# Side-chain replacements in a nanobody against dTTP/UTP pyrophosphatase

The target was a dTTP/UTP pyrophosphatase from the TACK group of archaea.

Target sequence: MDEKIIILVSSSPRRSEILKKFKFKYKTLTPKIEEEIEGDPIEVVKRNAKKKVLDNLNTDLLGLYVGVDTIVYIDGKIIGKPKSLEEAREILRKLSGKKHKVISGIYIYDNIRGIEKFSYIETEVKLKELSEKELEWYVSTGEPMDAAGGYKIQGLGGLFIEWINGDYYNVVGLPINKLYNMIMELGLNPMEFMENNL

Starting nanobody: QVQLQESGGGLVQPGGSLRLSCAASGLTVSTNTVSWYRQAPGKERELVATTIPIDDHTQYADSVKGRFTISRDNAKNTVSLQMNSLKPEDTAVYYCNLLYNSGGRATKYWGQGTQVTVSS

Here is the predicted structure of the unmutated complex.
């Protein structure tokens, strides 16, 4: 009966916290994949999300395996996590005062029924023009180092977001509405994947 | 009615090679996930390698990466495990496992196992 569980293949605490916030029943697996950052952005998030899941299937753990990959895309380039404080500065200068896209791919493999589904979502984000003081302060907090694009909308980086056009949770790292709809499109009831004791 | 039959085990010196084969009847390997597991005496069964029908994707335990290769032969309805550079730590009974998906259920089928012994 209790085969209705999300198996999130992600090392991101933000993604699991979103699942928990919406009361999903879930377990997490740590992915074994190196992220690819070259090529068409939709194909990049698809390959990365799919590979996370397929590399971590466990026939002894039945459920709905979910992989997510999230990138920042500006001026024809994919922007990953900063590898150094200097790179964080360069990324933030590139995004400053401009619009960029946050693109997530979601890959689902239902290992009970043996079926797969992929979808993606884009969200447009506008940063305010950052002063040099603001940029140096934000980099000094260390927050940029564990986020694609060098900022967290849910953290201190939220001070610098002028607006978004799309899904807030996509910008955080897990487009929960898209996931919810994908479960329905698979012919499943998403409420069965949620905790009964709210 | 569903049967999985492993073959190819044996005694081999360290550094040697063996090729295990898993022949399926009653179900096809082309549309189902097939895995090799192993169990050494006194240890829990562990996953060694998996092949899934989606893009013939393969995965391996870290302890065997680069040494073992899993492959399908859909015409013979078999899955093989090529094991190279064998170490004494690879000594175990190796089991073939097929995960069959039907009607909202997942059913596991197991072979009887084949012994691999790597003696120094």
């Amino acid at each position: 009966m209790d085969e209705k569980i999300i198996i999130l293949v992600s090392s991101s605490p933000r993604r699991s916290e979103i699942l928990k916030k919406f009361k999903f029943k879930y377990k997490t697996l740590t992915p074994k994949i190196e992220e690819e950052i070259e090529g068409d952005p939709i194909e990049v998030v698809k390959r990365n999300a799919k590979k996370k899941v397929l590399d971590n299937l466990n026939t002894d753990l039945l459920g709905l395996y979910v992989g997510v990959d999230t990138i920042v895309y500006i001026d024809g380039k994919i922007i990953g996590k900063p590898k150094s404080l200097e790179e964080a500065r360069e990324i933030l200068r590139k995004l400053s005062g401009k619009k960029h896209k946050v693109i997530s791919g979601i890959y689902i493999y239902d290992n009970i029924r043996g079926i797969e589904k992929f979808s993606y979502i884009e969200t447009e984000v506008k940063l305010k023009e950052l002063s040099e003081k603001e940029l140096e302060w934000y980099v000094s907090t260390g927050e940029p180092m564990d986020a694609a694009g060098g900022y967290k909308i849910q953290g201190l980086g939220g001070l610098f977001i002028e607006w978004i056009n799309g899904d807030y949770y996509n910008v955080v790292g897990l487009p929960i509405n898209k996931l919810y709809n994908m479960i329905m499109e698979l012919g499943l009831n998403p409420m069965e994947f949620m905790e009964n004791n709210l | 009615q569903v049967q999985l039959q492993e073959s190819g085990g044996g005694l081999v010196q360290p550094g040697g090679s063996l090729r295990l084969s898993c022949a399926a009847s009653g179900l096809t390997v082309s549309t189902n996930t097939v895995s090799w597991y192993r169990q050494a005496p006194g240890k829990e069964r562990e996953l060694v390698a998996t092949t899934i029908p989606i893009d013939d994707h393969t995965q391996y335990a870290d302890s065997v990466k680069g040494r073992f290769t899993i492959s399908r032969d859909n015409a013979k309805n078999t899955v093989s495990l090529q094991m190279n550079s064998l170490k004494p730590e690879d000594t175990a009974v190796y089991y073939c496992n097929l995960l069959y998906n039907s009607g909202g259920r997942a059913t596991k089928y197991w072979g009887q196992g084949t012994q691999v012994t790597v003696s120094s």

The site comprised a helix and loop spanning target K50 to L62, and a neighbouring strand-loop-strand segment from Y107 to E116. Numbering runs sequentially along each chain, without an antibody scheme, and all replacements were in the binder. The structures and binding effects here were computed and would need experiments to confirm them.

Each trial modified the parent sequence, meaning the best design up to that point, and was compared with it.

## Trial 1: I54M+K108Y

Binder I54, in CDR2, lay against target Y109 and E116. In CDR3, K108 hydrogen-bonded to the target T59 backbone and formed a salt bridge with target D60. The pair was predicted to diminish binding sharply, and no reliable pose emerged. Losing the positive charge may have contributed, though neither replacement was tested alone.

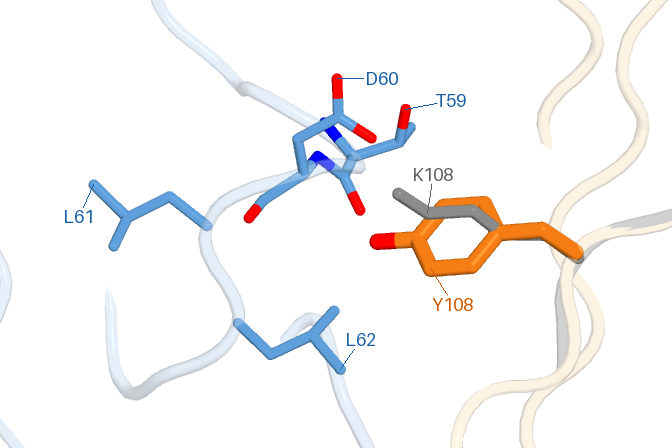
K108Y near target T59, D60 and L62, with the old side chain gray, the new one orange and target residues blue. Throughout, dashed lines are the polar contacts of just the one model drawn; the text counts only contacts that most of the models share.

## Trial 2: N101L+K108Y

K108Y was now paired with a replacement at CDR3 N101, which hydrogen-bonded to the backbone of target N111 and I112 and touched I112, R113 and G114. Predicted binding diminished greatly, leaving the interface unresolved. Both trials shared K108Y, so leucine's own effect remained unclear.

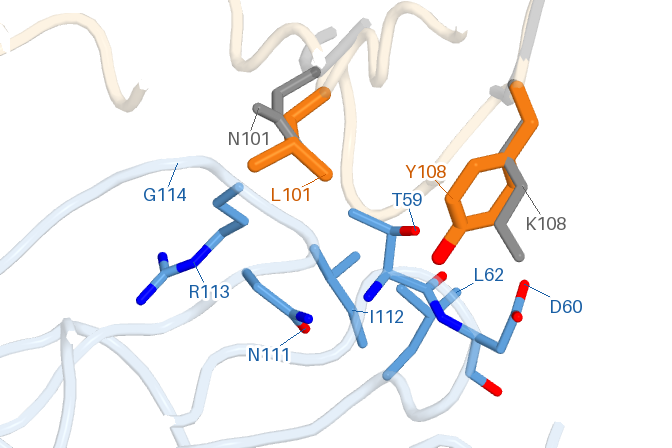
N101L+K108Y with target T59, D60 and N111 to G114.

## Trial 3: Q59I+N101W

CDR2 Q59 touched target D55 and bonded to the backbone of target N56 and L57, while binder N101 met the target's I112 loop. These replacements were predicted to diminish binding severely. No dependable complex resulted. Isoleucine cannot make side-chain hydrogen bonds, and tryptophan may have crowded the loop.

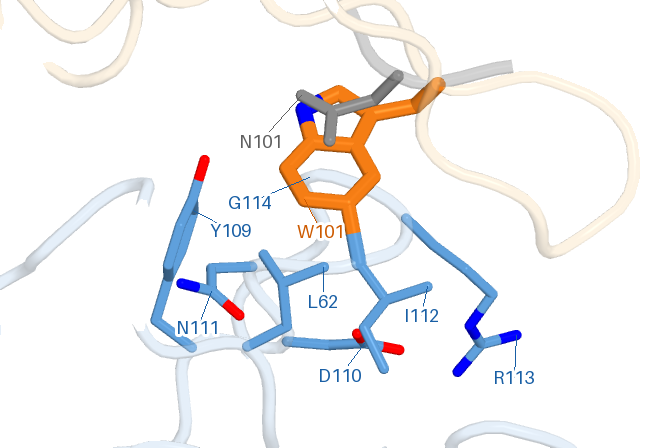
N101W beside target Y109 to G114.

## Trial 4: D55Q+G104L

The binder's D55, in CDR2, formed a salt bridge with target K50, and CDR3 G104 grazed target I112 and R113. Modelled binding fell steeply, with no credible placement. Neutralizing the aspartate or restricting a flexible glycine could each have been costly.

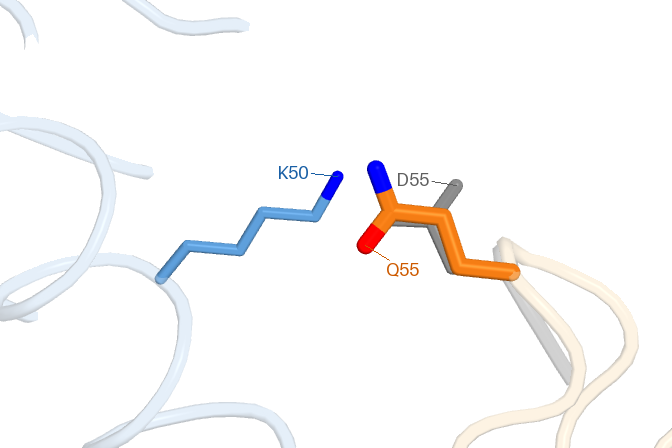
D55Q beside target K50.

## Trial 5: S35P+G104L

Both original residues were peripheral: CDR1 S35 brushed target T59, as binder G104 did target I112 and R113. The combination was predicted to diminish binding greatly. New contacts could not be assigned, and the faint old ones explained little. Proline may have disturbed the nanobody's own backbone.

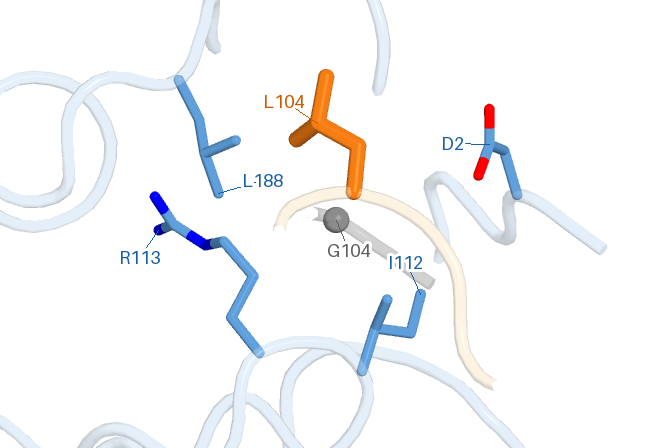
G104L near target I112 and R113.

## Trial 6: H57P+L99I

CDR2 H57 rested on target L54 and hydrogen-bonded to target D55, while CDR3 L99 leaned on target T59. Computed binding diminished sharply, and the pose became uncertain. Proline removed the imidazole ring and may have bent CDR2, though isoleucine's different branching could also have mattered.

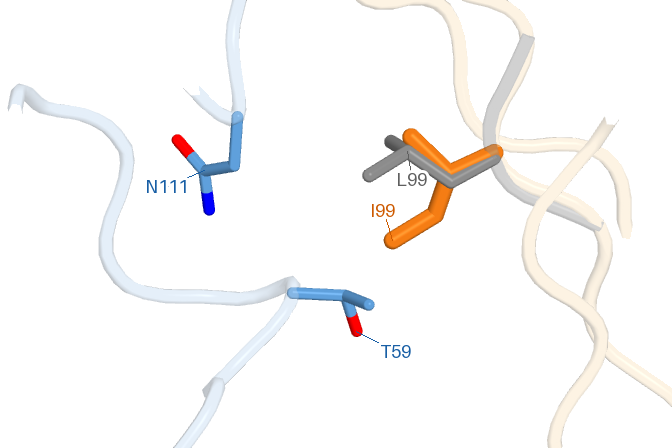
L99I near target T59 and N111.

## Trial 7: L99A+R105K

Within CDR3, L99 contacted target T59 and R105 skimmed target I112. A large loss of binding was predicted, without a trustworthy pose. Lysine preserved the charge, making the shortened leucine a plausible but unproven cause.

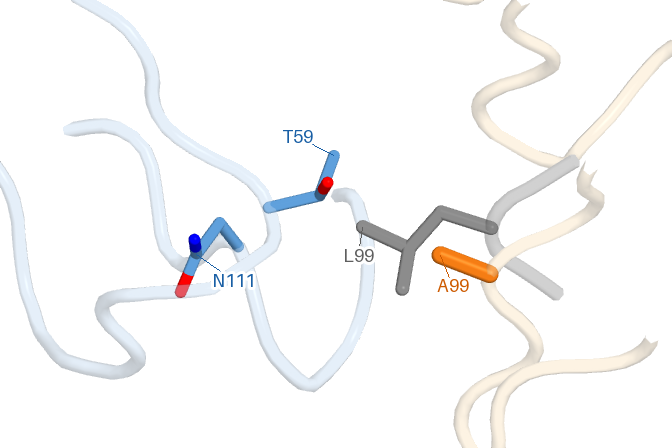
L99A with target T59 and N111.

## Trial 8: L99G+N101R

This trial removed the binder side chain facing target T59 and replaced the asparagine at the target's I112 loop. It was predicted to diminish binding heavily, and no clear interface remained. Glycine may have loosened CDR3, while arginine would have brought bulk and like charge toward target R113.

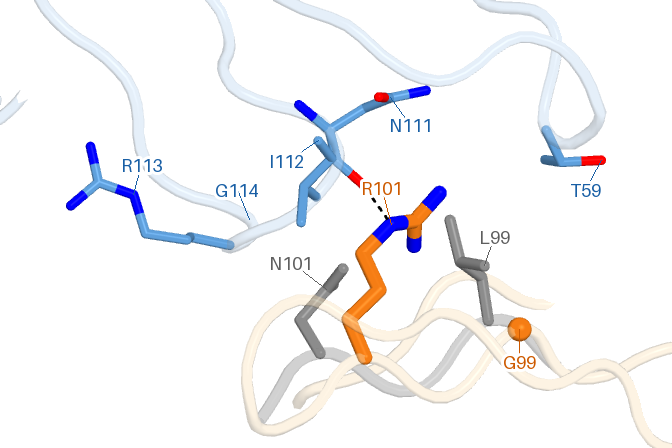
L99G+N101R with target T59 and N111 to G114.

## Trial 9: H57R+N101M

Binder H57 met target L54 and D55, and binder N101 met target N111 to G114. Expected binding dropped far below that of the parent sequence. The complex could not be placed reliably, perhaps because the longer side chains needed more room.

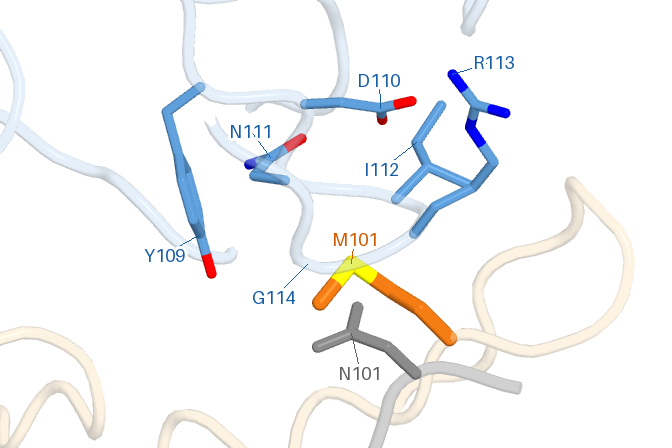
N101M alongside target Y109 to G114.

## Trial 10: T33R+K108G

CDR1 T33 lightly touched target T59 and Y109, while binder K108 engaged target T59 and D60. Together the replacements were predicted to diminish binding markedly, with no settled pose. Glycine could not reproduce lysine's polar contacts, and arginine may have been too large at position 33.

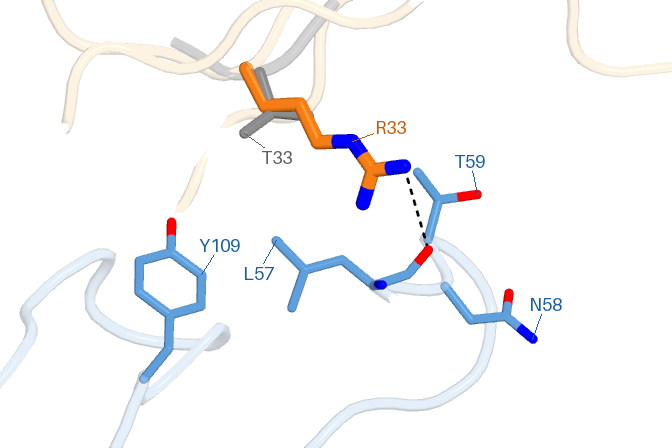
T33R near target L57, T59 and Y109.

## Trial 11: I52Q+L99V

CDR2 I52 sat against target L54 and L57, and binder L99 against target T59. Binding diminished greatly in the prediction, which gave no usable contacts. A polar amide probably suited the two target leucines poorly, though valine's share was unknown.

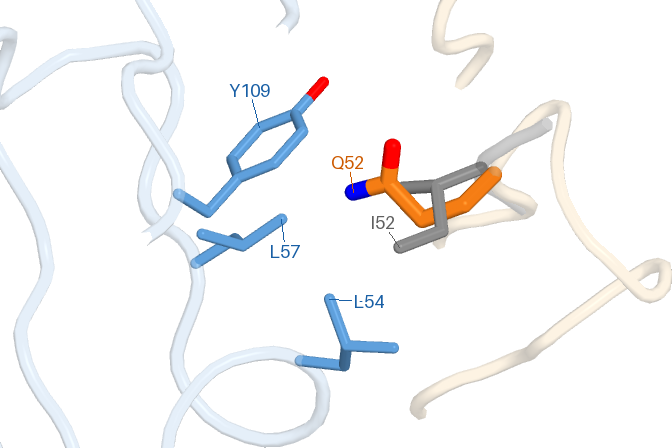
I52Q among target L54, L57 and Y109.

## Trial 12: I52R+L99F

The same binder positions, facing target L54, L57 and T59, received larger residues. This was predicted to diminish binding drastically and yielded no convincing pose. Burying a charge against leucines was a likely penalty, and phenylalanine may have added crowding.

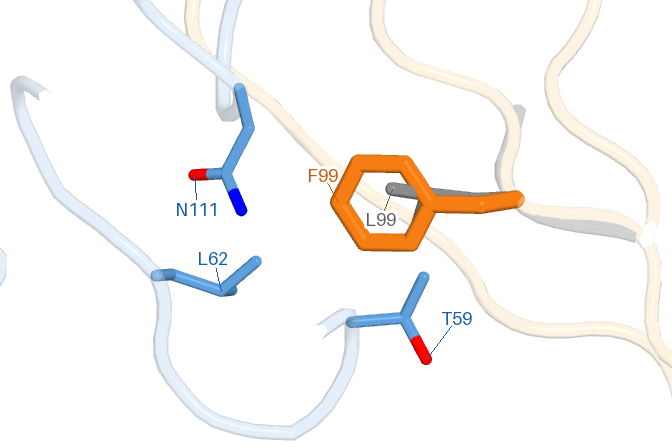
L99F near target T59, L62 and N111.

## Trial 13: T58K+N101P

CDR2 T58 only grazed target D55, whereas binder N101 bonded to the backbone of target N111 and I112. The pair was predicted to boost binding and became the parent sequence.

Binder K58 made no persistent target contact, and P101 rested against target I112 and R113 without asparagine's hydrogen bonds. Binder I52 gained contact with target Y109, and binder P53 with target G114, although binder D55 approached the like-charged target E116. Binder H57 lost its bond to target D55, Q59 its bond to the target N56 backbone, and L99 its contact with target T59.

Compact proline may have shaped CDR3 to fit the target loop, but its effect was not separated from T58K.

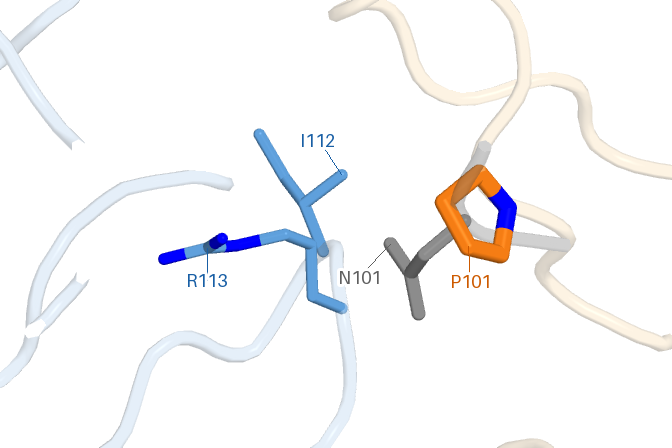
N101P beside target I112 and R113.

## Trial 14: D56G+Y100S

Neither CDR2 D56 nor CDR3 Y100 touched the target consistently. Replacing them boosted predicted binding, and both replacements were carried forward.

The new residues also lacked stable contacts. Framework L47 settled against target T59, while binder Y37 lost its hydrogen bond to that residue and binder Q59 lost one to the target D55 backbone. These contacts did not explain the gain, which may have come from altered loop conformations.

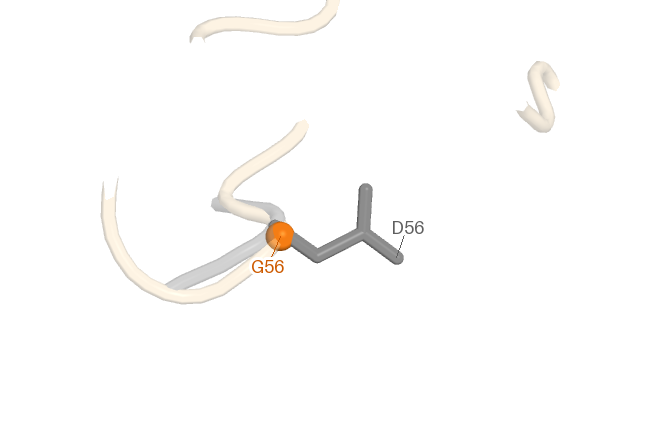
D56G, with no target residue close enough to be drawn.

## Trial 15: I54H+P101I

Binder I54 lay on target Y109 and E116, and binder P101 on target R113. The variant was predicted to diminish binding sharply and, lacking a reliable pose, offered no new contacts. Histidine may have matched the tyrosine surface poorly, or losing proline may have relaxed CDR3.

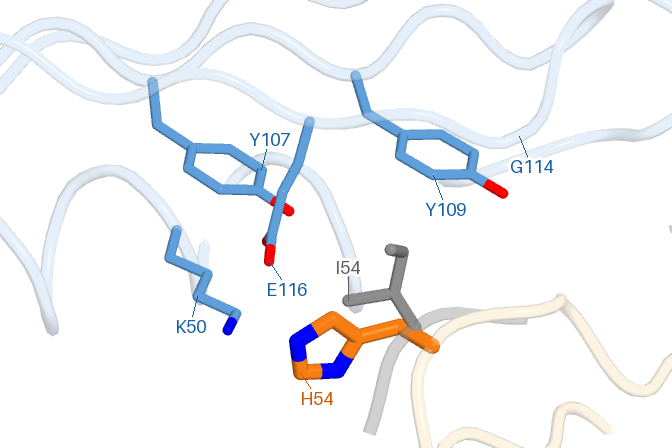
I54H near target Y107, Y109 and E116.

## Trial 16: I54A+A106L

Binder I54 covered target Y109 and E116, while CDR3 A106 touched target I112 and bonded through its backbone to target E3. Modelled binding diminished severely, leaving the placement uncertain and the parent sequence unchanged. Alanine may have left a gap at 54, and leucine may have overfilled 106.

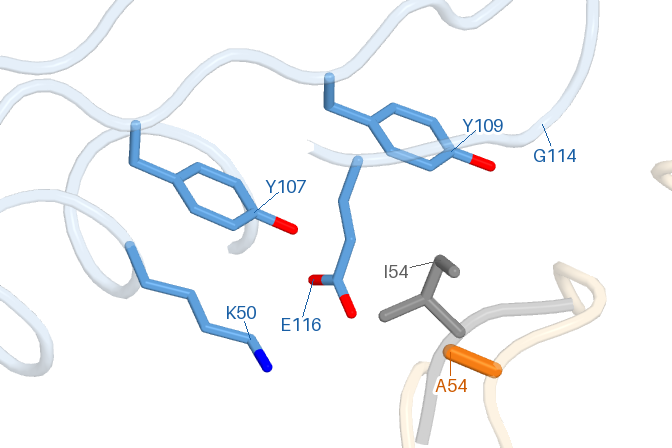
I54A with target K50, Y109 and E116.

## Trial 17: S102G+K108R

CDR3 S102 had no lasting target contact, while binder K108 held the target T59 backbone and a salt bridge to target D60. These replacements were predicted to boost binding and were kept.

Binder G102 remained without a steady contact. R108 retained the backbone bond and added a hydrogen bond to the target T59 side chain, but the salt bridge disappeared. Arginine's broad hydrogen-bonding group may have suited this loop, although glycine's flexibility could also have helped.

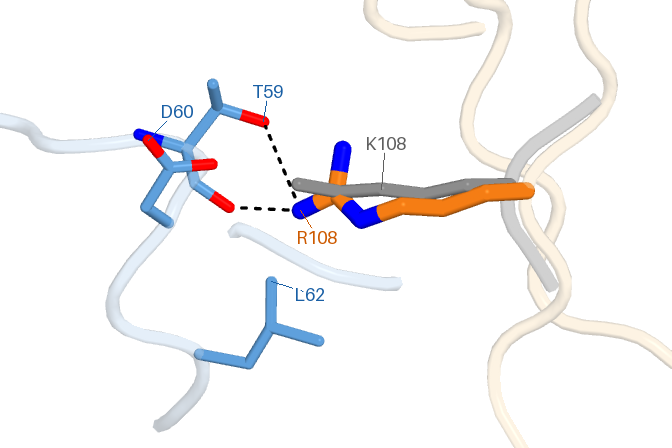
K108R near target T59, D60 and L62.

## D56G+T58K+Y100S+N101P+S102G+K108R

The best design came from trial 17. Together, its replacements were predicted to boost binding greatly over the start, with a confidently modelled interface.

Final nanobody: QVQLQESGGGLVQPGGSLRLSCAASGLTVSTNTVSWYRQAPGKERELVATTIPIDGHKQYADSVKGRFTISRDNAKNTVSLQMNSLKPEDTAVYYCNLLSPGGGRATRYWGQGTQVTVSS

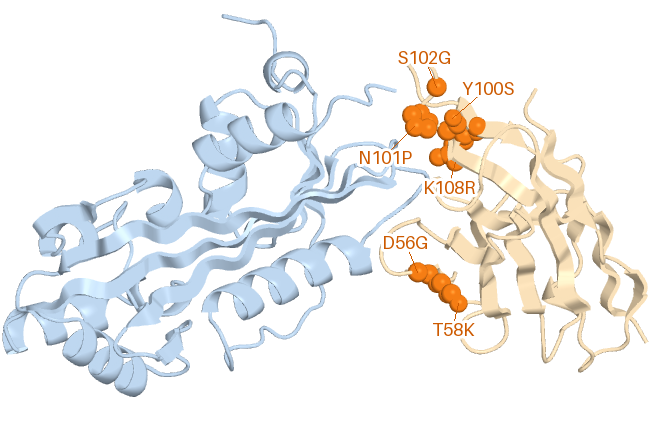
The final complex, with the target pale blue, the binder pale orange and side chains that differ from the start as orange spheres.

## What the predictions favored

In CDR2, the predictions favored hydrophobic isoleucines at 52 and 54, against target L57, Y109 and E116. Around them, binder D55 paired with target K50, and polar H57 and Q59 bonded to the target backbone around L54 and L57. Framework L47 and Y37 met target T59 and D60, respectively.

In CDR3, they favored compact P101 and A106 against target I112, and a long, basic hydrogen-bond donor at 108 facing target T59. Small residues at binder 56, 100 and 102 accompanied gains without steady target contacts.

The predictions argued against polar residues at binder 52, replacing I54, larger or branched hydrophobic residues or arginine at 101, and tyrosine or glycine at 108. Binder L99 also seemed worth keeping: every variant replacing it fared badly, although its target contact proved dispensable. Because all replacements came in pairs, these single-position preferences remain inferences.